Designing a nanobody against a 4Fe-4S ferredoxin-type domain-containing protein

An exposed leucine sits on a helix of the target, a 4Fe-4S ferredoxin-type domain-containing protein from unclassified Elusimicrobiota, with methionines beside it and charged residues farther out. The structures and binding effects described here may be plausible, but they are computed, not measured.

Target: MTSEQLRMLAALMEIELEFLEECVRCGAVCLEEQPESGPELTPAQLARLRRLQRLCRSLDIDVFAGCIIVDLLDRMDELQSELQRRRGRDESSFGSAGAPPD

Starting nanobody: QVQLQESGGGLVQAGGSLRLSCAASGSIISDDPVGWYRQAPGKQRELVAAILSNGTTLYANSVKGRFTISRDNAANTVYLQMNSLKPEDTAVYYCNVLRYEDPDVLYNYWGQGTQVTVSS

This is the structural model for those sequences.
């Protein structure tokens, strides 16, 4: 990602260049690992960026602290999903009264 | 729901001009930021021109002075006027519209692209 492309992307998204730069530095957005796609952001990355921006503004914290919070929230969601899969397997094994998947 | 239709691409000789159009339907895009990207085979997609919600325009250095982005709100269409075309401008050109519906909801609309080929 060239600095020109990063500046233009920040402008197009109507966000502060410094904020986007910090998000890249913190790893909240990875733009340099997409050689085929270039500087564009996926819808998931855009959503993550907007969530981070809102957290930083509402909590009056810097981007680094916001990145930590977002990473922890993502990890919690991942762990909750894993727990549900384990409960789903246990319930599927014992709960044959409903309509089983197969 | 915004649907985008690009047009205006084609084959042109070096030094020539083309005007690309990005016509939107389903919703008015007059307040939305719009970007024109291009992608040549084997290269990264790059943002070459943008028009912001406030009307401000931006250009990549490689096209500055040759390309002009503009908006016609009555036609719900964004244009890219490309002058003094070079073989290096050969690419598929894509229109991108960013739409913020709520504080945390962003829609990212793309057209299917239009091929521009500049012969030497």
């Amino acid at each position: 990602m060239t600095s020109e492309q990063l500046r233009m992307l920040a402008a197009l998204m109507e966000i502060e260049l410094e904020f986007l730069e910090e998000c890249v530095r913190c790893g909240a957005v990875c733009l340099e690992e997409q050689p085929e796609s270039g500087p564009e952001l996926t819808p998931a990355q855009l959503a993550r960026l907007r969530r981070l921006q809102r957290l930083c503004r509402s909590l009056d914290i810097d981007v680094f602290a916001g990145c930590i919070i977002v990473d922890l929230l993502d990890r919690m969601d991942e762990l909750q999903s894993e727990l549900q899969r384990r409960r789903g397997r246990d319930e599927s094994s014992f709960g044959s009264a409903g309509a089983p998947p197969d | 729901q915004v649907q985008l239709q690009e047009s205006g691409g084609g084959l042109v000789q070096a030094g020539g001009s083309l005007r690309l159009s990005c016509a939107a339907s389903g919703s008015i895009i007059s307040d939305d930021p719009v970007g024109w990207y291009r992608q040549a085979p084997g290269k990264q997609r790059e943002l070459v021109a943008a028009i912001l919600s406030n009307g401000t325009t931006l250009y990549a250095n490689s096209v500055k002075g040759r390309f002009t982005i503009s908006r016609d709100n009555a036609a719900n269409t964004v244009y890219l006027q490309m002058n003094s075309l070079k073989p290096e401008d050969t690419a598929v050109y894509y229109c991108n519209v960013l739409r913020y519906e709520d504080p945390d909801v962003l829609y990212n609309y793309w057209g299917q692209g239009t091929q521009v080929t500049v012969s030497s």

That leucine is target Leu12. Both chains are numbered sequentially, not by an antibody scheme. Every substitution is made in the binder's framework or binding loops (CDRs), on the best design so far, called the baseline.

Q: What does Leu58→Tyr do in CDR2?

A: It scores far below the baseline. Leu58 rests against target Ala11, whereas the variant cannot be placed reliably. A rigid ring may be too bulky here.

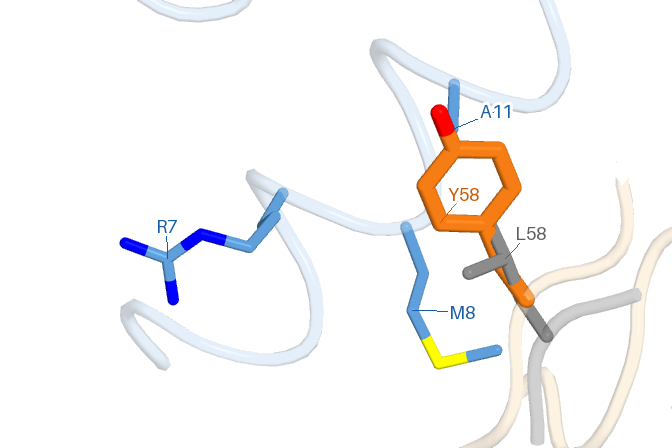
Leu58→Tyr near target Arg7, Met8 and Ala11, with the old side chain gray, the new orange and target residues blue. Throughout, dashed lines are the polar contacts of just the one model drawn; a bond that most other predictions lack is treated as absent in the text.

Q: How does Tyr100→Asp fare in CDR3?

A: It is predicted to be harmless, but is not kept. Tyr100 hydrogen-bonds to the backbone of target Met13 and lies against target Arg50. Aspartate forms a salt bridge with that arginine instead, apparently an even trade.

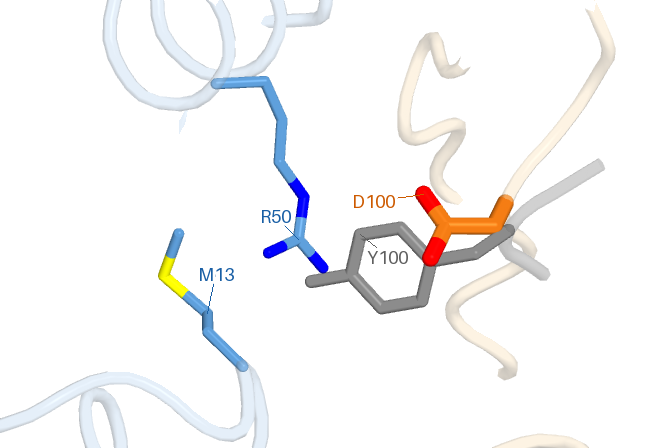
Tyr100→Asp with target Met13 and Arg50.

Q: And Tyr100→Phe?

A: This variant is less likely to bind, by the model, and its position is uncertain. Phenylalanine lacks tyrosine's hydroxyl, so it may forfeit the bond to target Met13 without aspartate's compensating charge.

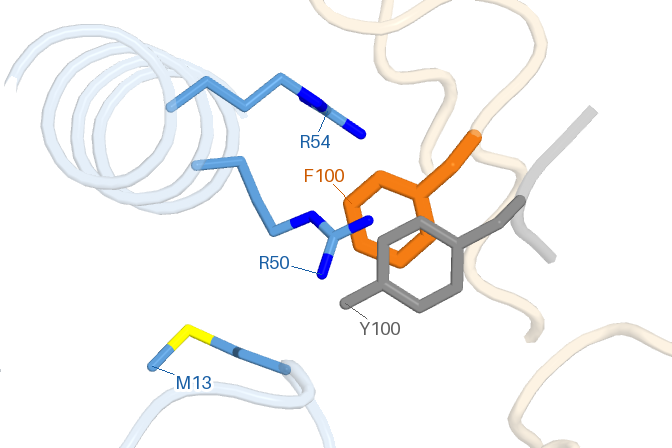
Tyr100→Phe with target Met13, Arg50 and Arg54.

Q: What about Pro33→Ile + Leu98→Asn, in CDR1 and CDR3?

A: The pair is predicted to be harmful, leaving no dependable structure. Both original residues touch target Leu12, and Leu98 also meets target Met13. A polar amide may suit that greasy patch poorly, or losing proline may loosen CDR1.

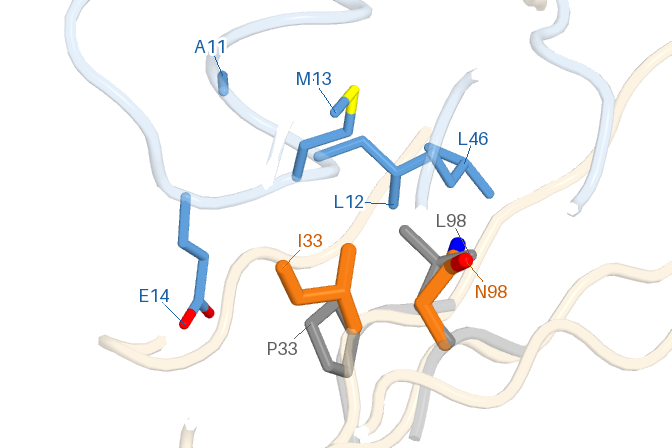
Pro33→Ile + Leu98→Asn, overlaid on the baseline's pose, near target Leu12 and Met13.

Q: How does Asn108→Leu in CDR3 compare?

A: It scores level with the baseline, which stays. Leucine keeps the contact with target Leu46 and adds target Pro43. Perhaps offsetting this, binder Pro33 leaves target Leu12, and binder Ser53 loses its backbone hydrogen bond to target Glu14.

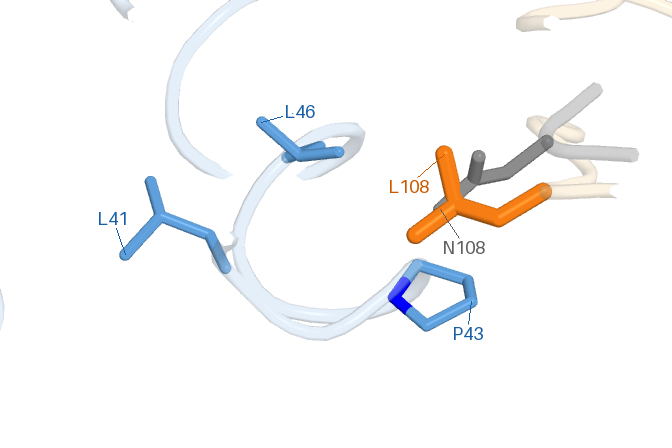
Asn108→Leu with target Leu41, Pro43 and Leu46.

Q: What follows from Gly35→Thr + Tyr100→Phe, in CDR1 and CDR3?

A: Binding becomes much less likely, by the model, and no clear pose emerges. Gly35 only grazes target Leu12. The drop exceeds that of Tyr100→Phe alone, suggesting that threonine adds harm, possibly by crowding.

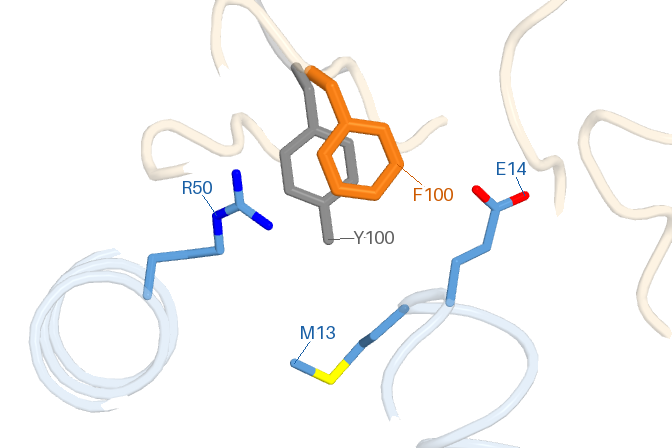
Tyr100→Phe, overlaid on the baseline's pose, with target Met13, Glu14 and Arg50.

Q: What does Leu98→Met + Pro103→Val do within CDR3?

A: It scores below the baseline. Leu98 lies against target Leu12 and Met13, while Pro103 brushes target Arg50. With no trustworthy pose for the variant, the contacts cannot say which substitution costs more.

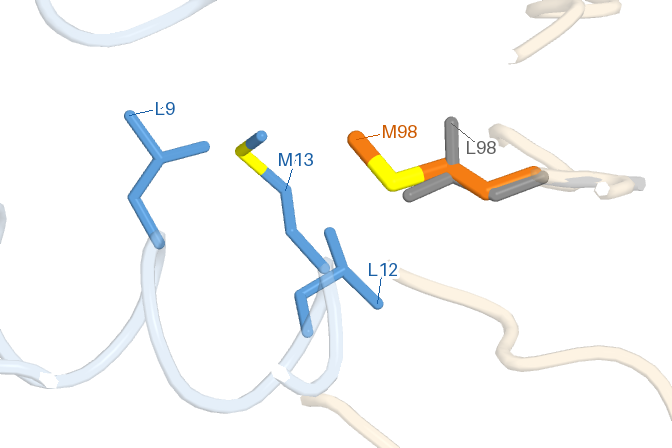
Leu98→Met, overlaid on the baseline's pose, with target Leu9, Leu12 and Met13.

Q: And Asn96→Ser + Leu98→Ser, in the same loop?

A: This pair is predicted to be harmful, and its placement is unreliable. Asn96 hardly reaches target Leu12, so losing Leu98's hydrophobic contact is a plausible cause, though it is not isolated.

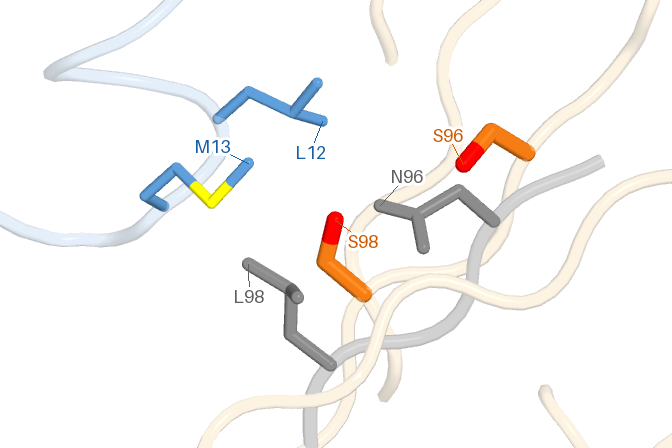
Asn96→Ser + Leu98→Ser with target Leu12 and Met13.

Q: How does Leu52→Arg + Leu106→Phe fare, in CDR2 and CDR3?

A: It scores above the baseline and replaces it. Leu52 touches target Ala11 and Leu12; arginine gives up the latter but stays against the alanine and hydrogen-bonds to its backbone. Phe106 extends leucine's contact with target Leu46 to target Ala47 and Arg50. Binder Ala50 now meets target Leu12, while binder Tyr100 leaves target Arg50. The new bond, the broader ring or both may explain the gain.

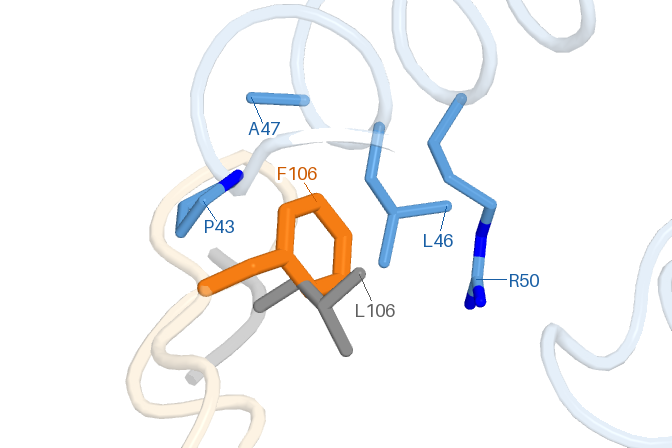
Leu106→Phe with target Pro43, Leu46, Ala47 and Arg50.

Q: What about Arg52→Tyr + Ser53→Arg in CDR2?

A: The variant is far less likely to bind, by the model, and has no settled pose. It may break the hydrogen bonds from Arg52 to target Ala11 and from little Ser53 to target Glu14, despite offering that glutamate an opposite charge.

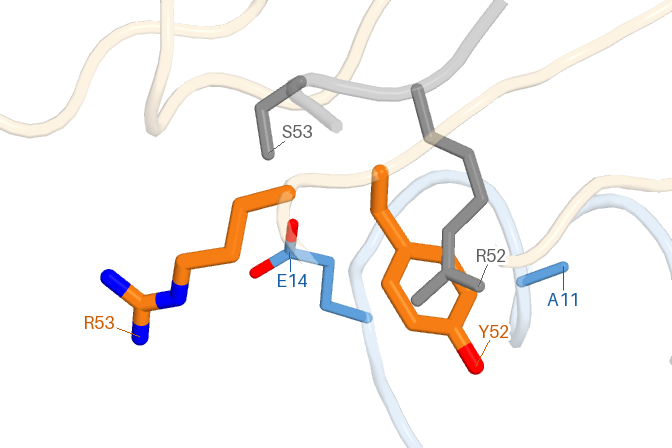
Arg52→Tyr + Ser53→Arg with target Ala11 and Glu14.

Q: What comes of Leu58→Gln + Leu98→Val + Tyr100→Phe, across CDR2 and CDR3?

A: Together they are predicted to be helpful, and all join the baseline. Flexible Gln58 reaches target Arg7 and Met8 as well as Ala11. Val98 preserves hydrophobic contact with target Leu12 and Met13. Phe100 trades its predecessor's hydrogen bond for nonpolar contact with target Met13 and Leu46.

New hydrogen bonds involving backbone link binder Tyr37, Tyr59 and Pro103 to target Pro39, Arg7 and Arg50, respectively. Meanwhile binder Arg52 loses its bond to target Ala11, and Phe106 leaves target Ala47 and Arg50. Since Tyr100→Phe alone lowers the starting design's score, its effect may depend on its neighbours, or they may outweigh it.

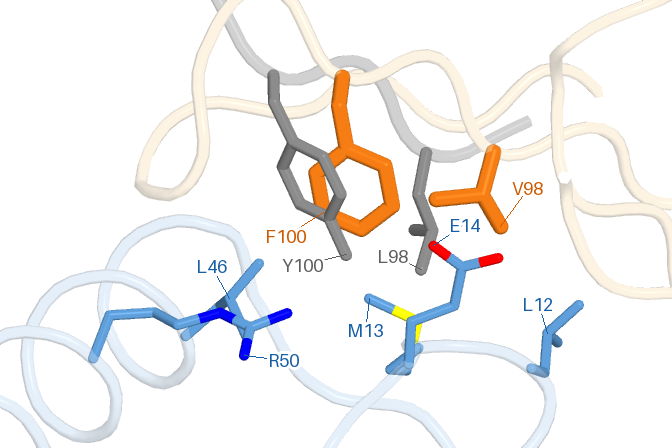
Leu98→Val + Tyr100→Phe near target Leu12, Met13 and Leu46.

Q: How does Val34→Ile + Gly35→Asp + Ala50→Val compare, in CDR1 and CDR2?

A: It scores far below the baseline. Position 34 still only skims target Leu12. Asp35 now presses on that leucine, and Val50 adds target Ala11, but binder Tyr37 and Leu47 lose the leucine, and binder Asn61 loses a hydrogen bond to target Glu4. Extra bulk may displace the framework, and a charge suits this nonpolar spot poorly.

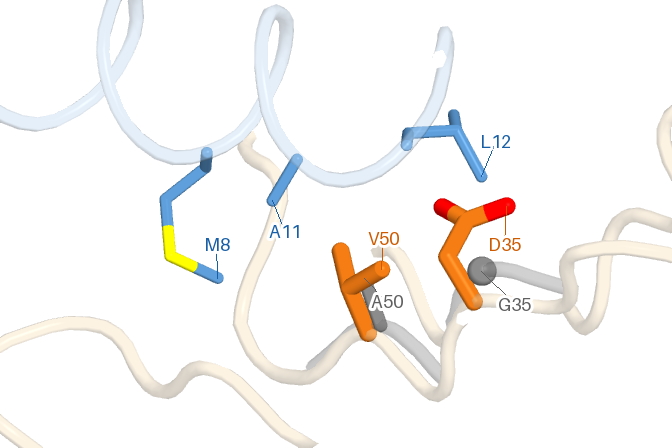
Gly35→Asp + Ala50→Val with target Met8, Ala11 and Leu12.

Q: And Pro33→His + Ala50→Phe, in those same loops?

A: The pair is predicted to be very harmful. His33 keeps proline's contact with target Leu12 and hydrogen-bonds to target Glu14, while Phe50 spreads onto target Met8 and Ala11. Yet binder Tyr37 and Leu47 again lose target Leu12, and the bond to target Pro39 goes too. The new contacts seem to cost more valuable ones.

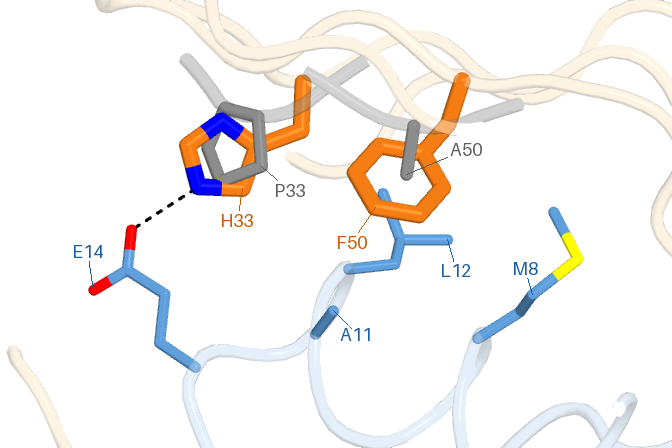
Pro33→His + Ala50→Phe with target Met8, Ala11, Leu12 and Glu14.

Q: What does Val34→Leu + Gly35→Asn do in CDR1?

A: By the model, it makes binding much less likely, with no reliable pose. Both original residues lie just within reach of target Leu12. Every variant replacing Gly35 falls steeply, hinting that its empty space matters.

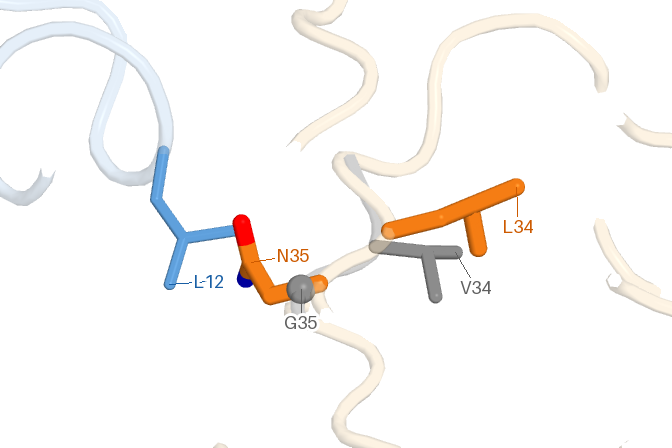
Val34→Leu + Gly35→Asn, overlaid on the baseline's pose, with target Leu12.

Q: What about Arg52→Leu + Asn96→Ser, in CDR2 and CDR3?

A: It scores below the baseline. Position 52 still touches target Ala11, while Ser96 makes no lasting contact. Binder Phe100 gains target Glu14, but Gln58 leaves target Met8, and hydrogen bonds from Tyr37 to target Pro39 and Ser53's backbone to target Glu14 vanish. These indirect losses may explain the drop.

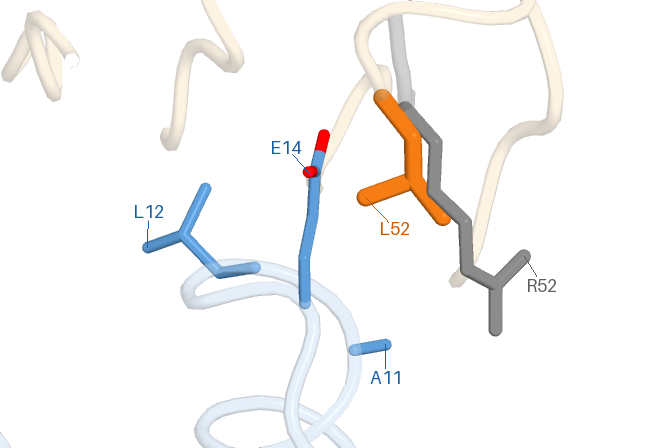
Arg52→Leu with target Ala11, Leu12 and Glu14.

Q: How does Val34→Tyr fare in CDR1?

A: It is predicted to be harmful. Either side chain scarcely meets target Leu12, but binder Phe100 loses target Met13. The larger residue may disturb how the loops sit.

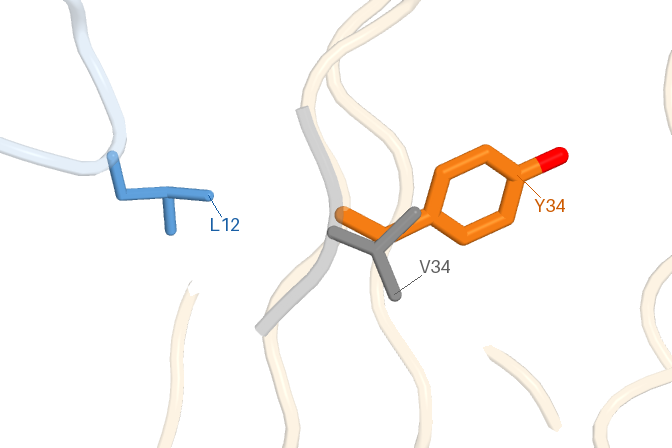
Val34→Tyr with target Leu12.

Q: What follows from Asn108→Ser in CDR3?

A: The variant is more likely to bind, by the model, and becomes the baseline. Asn108 only brushes target Glu40 and Leu41, and serine has no consistent partner on the target, so the contacts do not explain the gain.

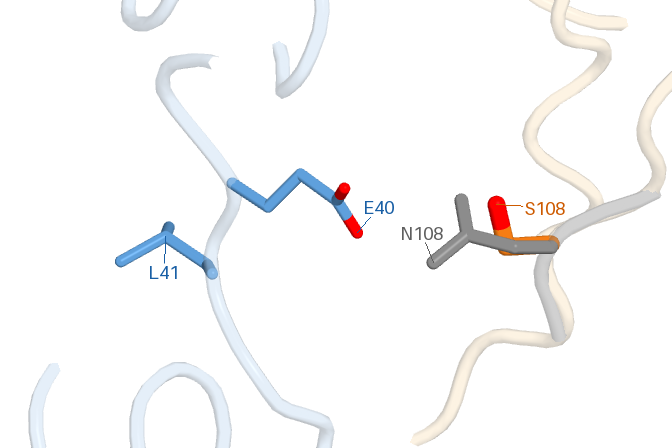
Asn108→Ser with target Glu40 and Leu41.

Q: What does Tyr59→Lys do in CDR2?

A: It scores about the same and is not kept. The hydrogen bond to target Arg7 survives, presumably because it uses the binder's backbone, although binder Asn61 loses one to target Glu4.

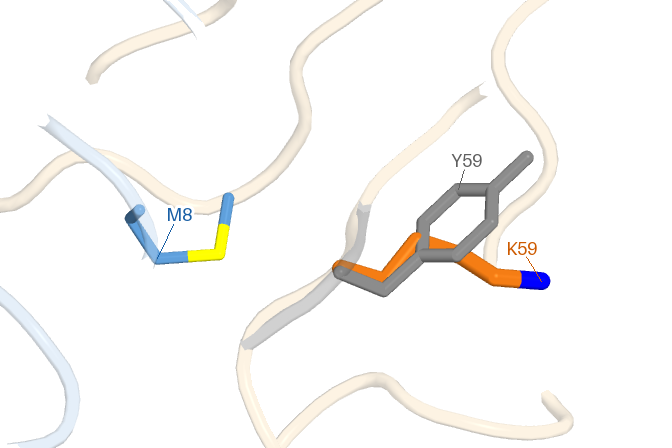
Tyr59→Lys with target Met8.

The best design carries Leu52→Arg + Leu58→Gln + Leu98→Val + Tyr100→Phe + Leu106→Phe + Asn108→Ser. It scores far above the start, and its interface is predicted with moderate confidence.

Final nanobody: QVQLQESGGGLVQAGGSLRLSCAASGSIISDDPVGWYRQAPGKQRELVAAIRSNGTTQYANSVKGRFTISRDNAANTVYLQMNSLKPEDTAVYYCNVVRFEDPDVFYSYWGQGTQVTVSS

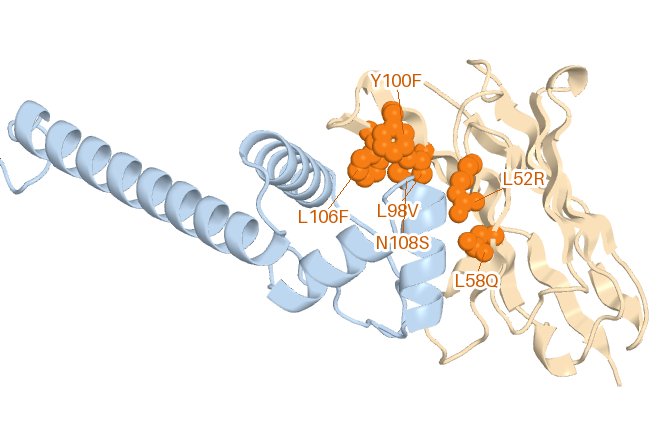
The final complex, with the target pale blue, the binder pale orange and side chains that differ from the start as orange spheres.

The predictions favor a hydrophobic cradle for target Leu12, built from binder Pro33, Tyr37, Leu47, Ala50 and Val98, with the rings of Phe100 and Phe106 covering target Met13 and Leu46. Flexible binder Arg52 and Gln58 lie beside target Ala11. The gains involving positions 52, 58, 98, 100 and 106 come only in combinations, so none earns individual credit.

Around this core, the favored design keeps polar links: binder Ser53 to target Glu14, binder Asn61 to target Glu4, and binder Asp104 to target Arg54. Serine is preferred at binder position 108, while 59 tolerates lysine. The predictions argue against tyrosine at 34 or 58 and, less directly, against polar residues at 98 or anything larger at Gly35, Ala50 and Ser53.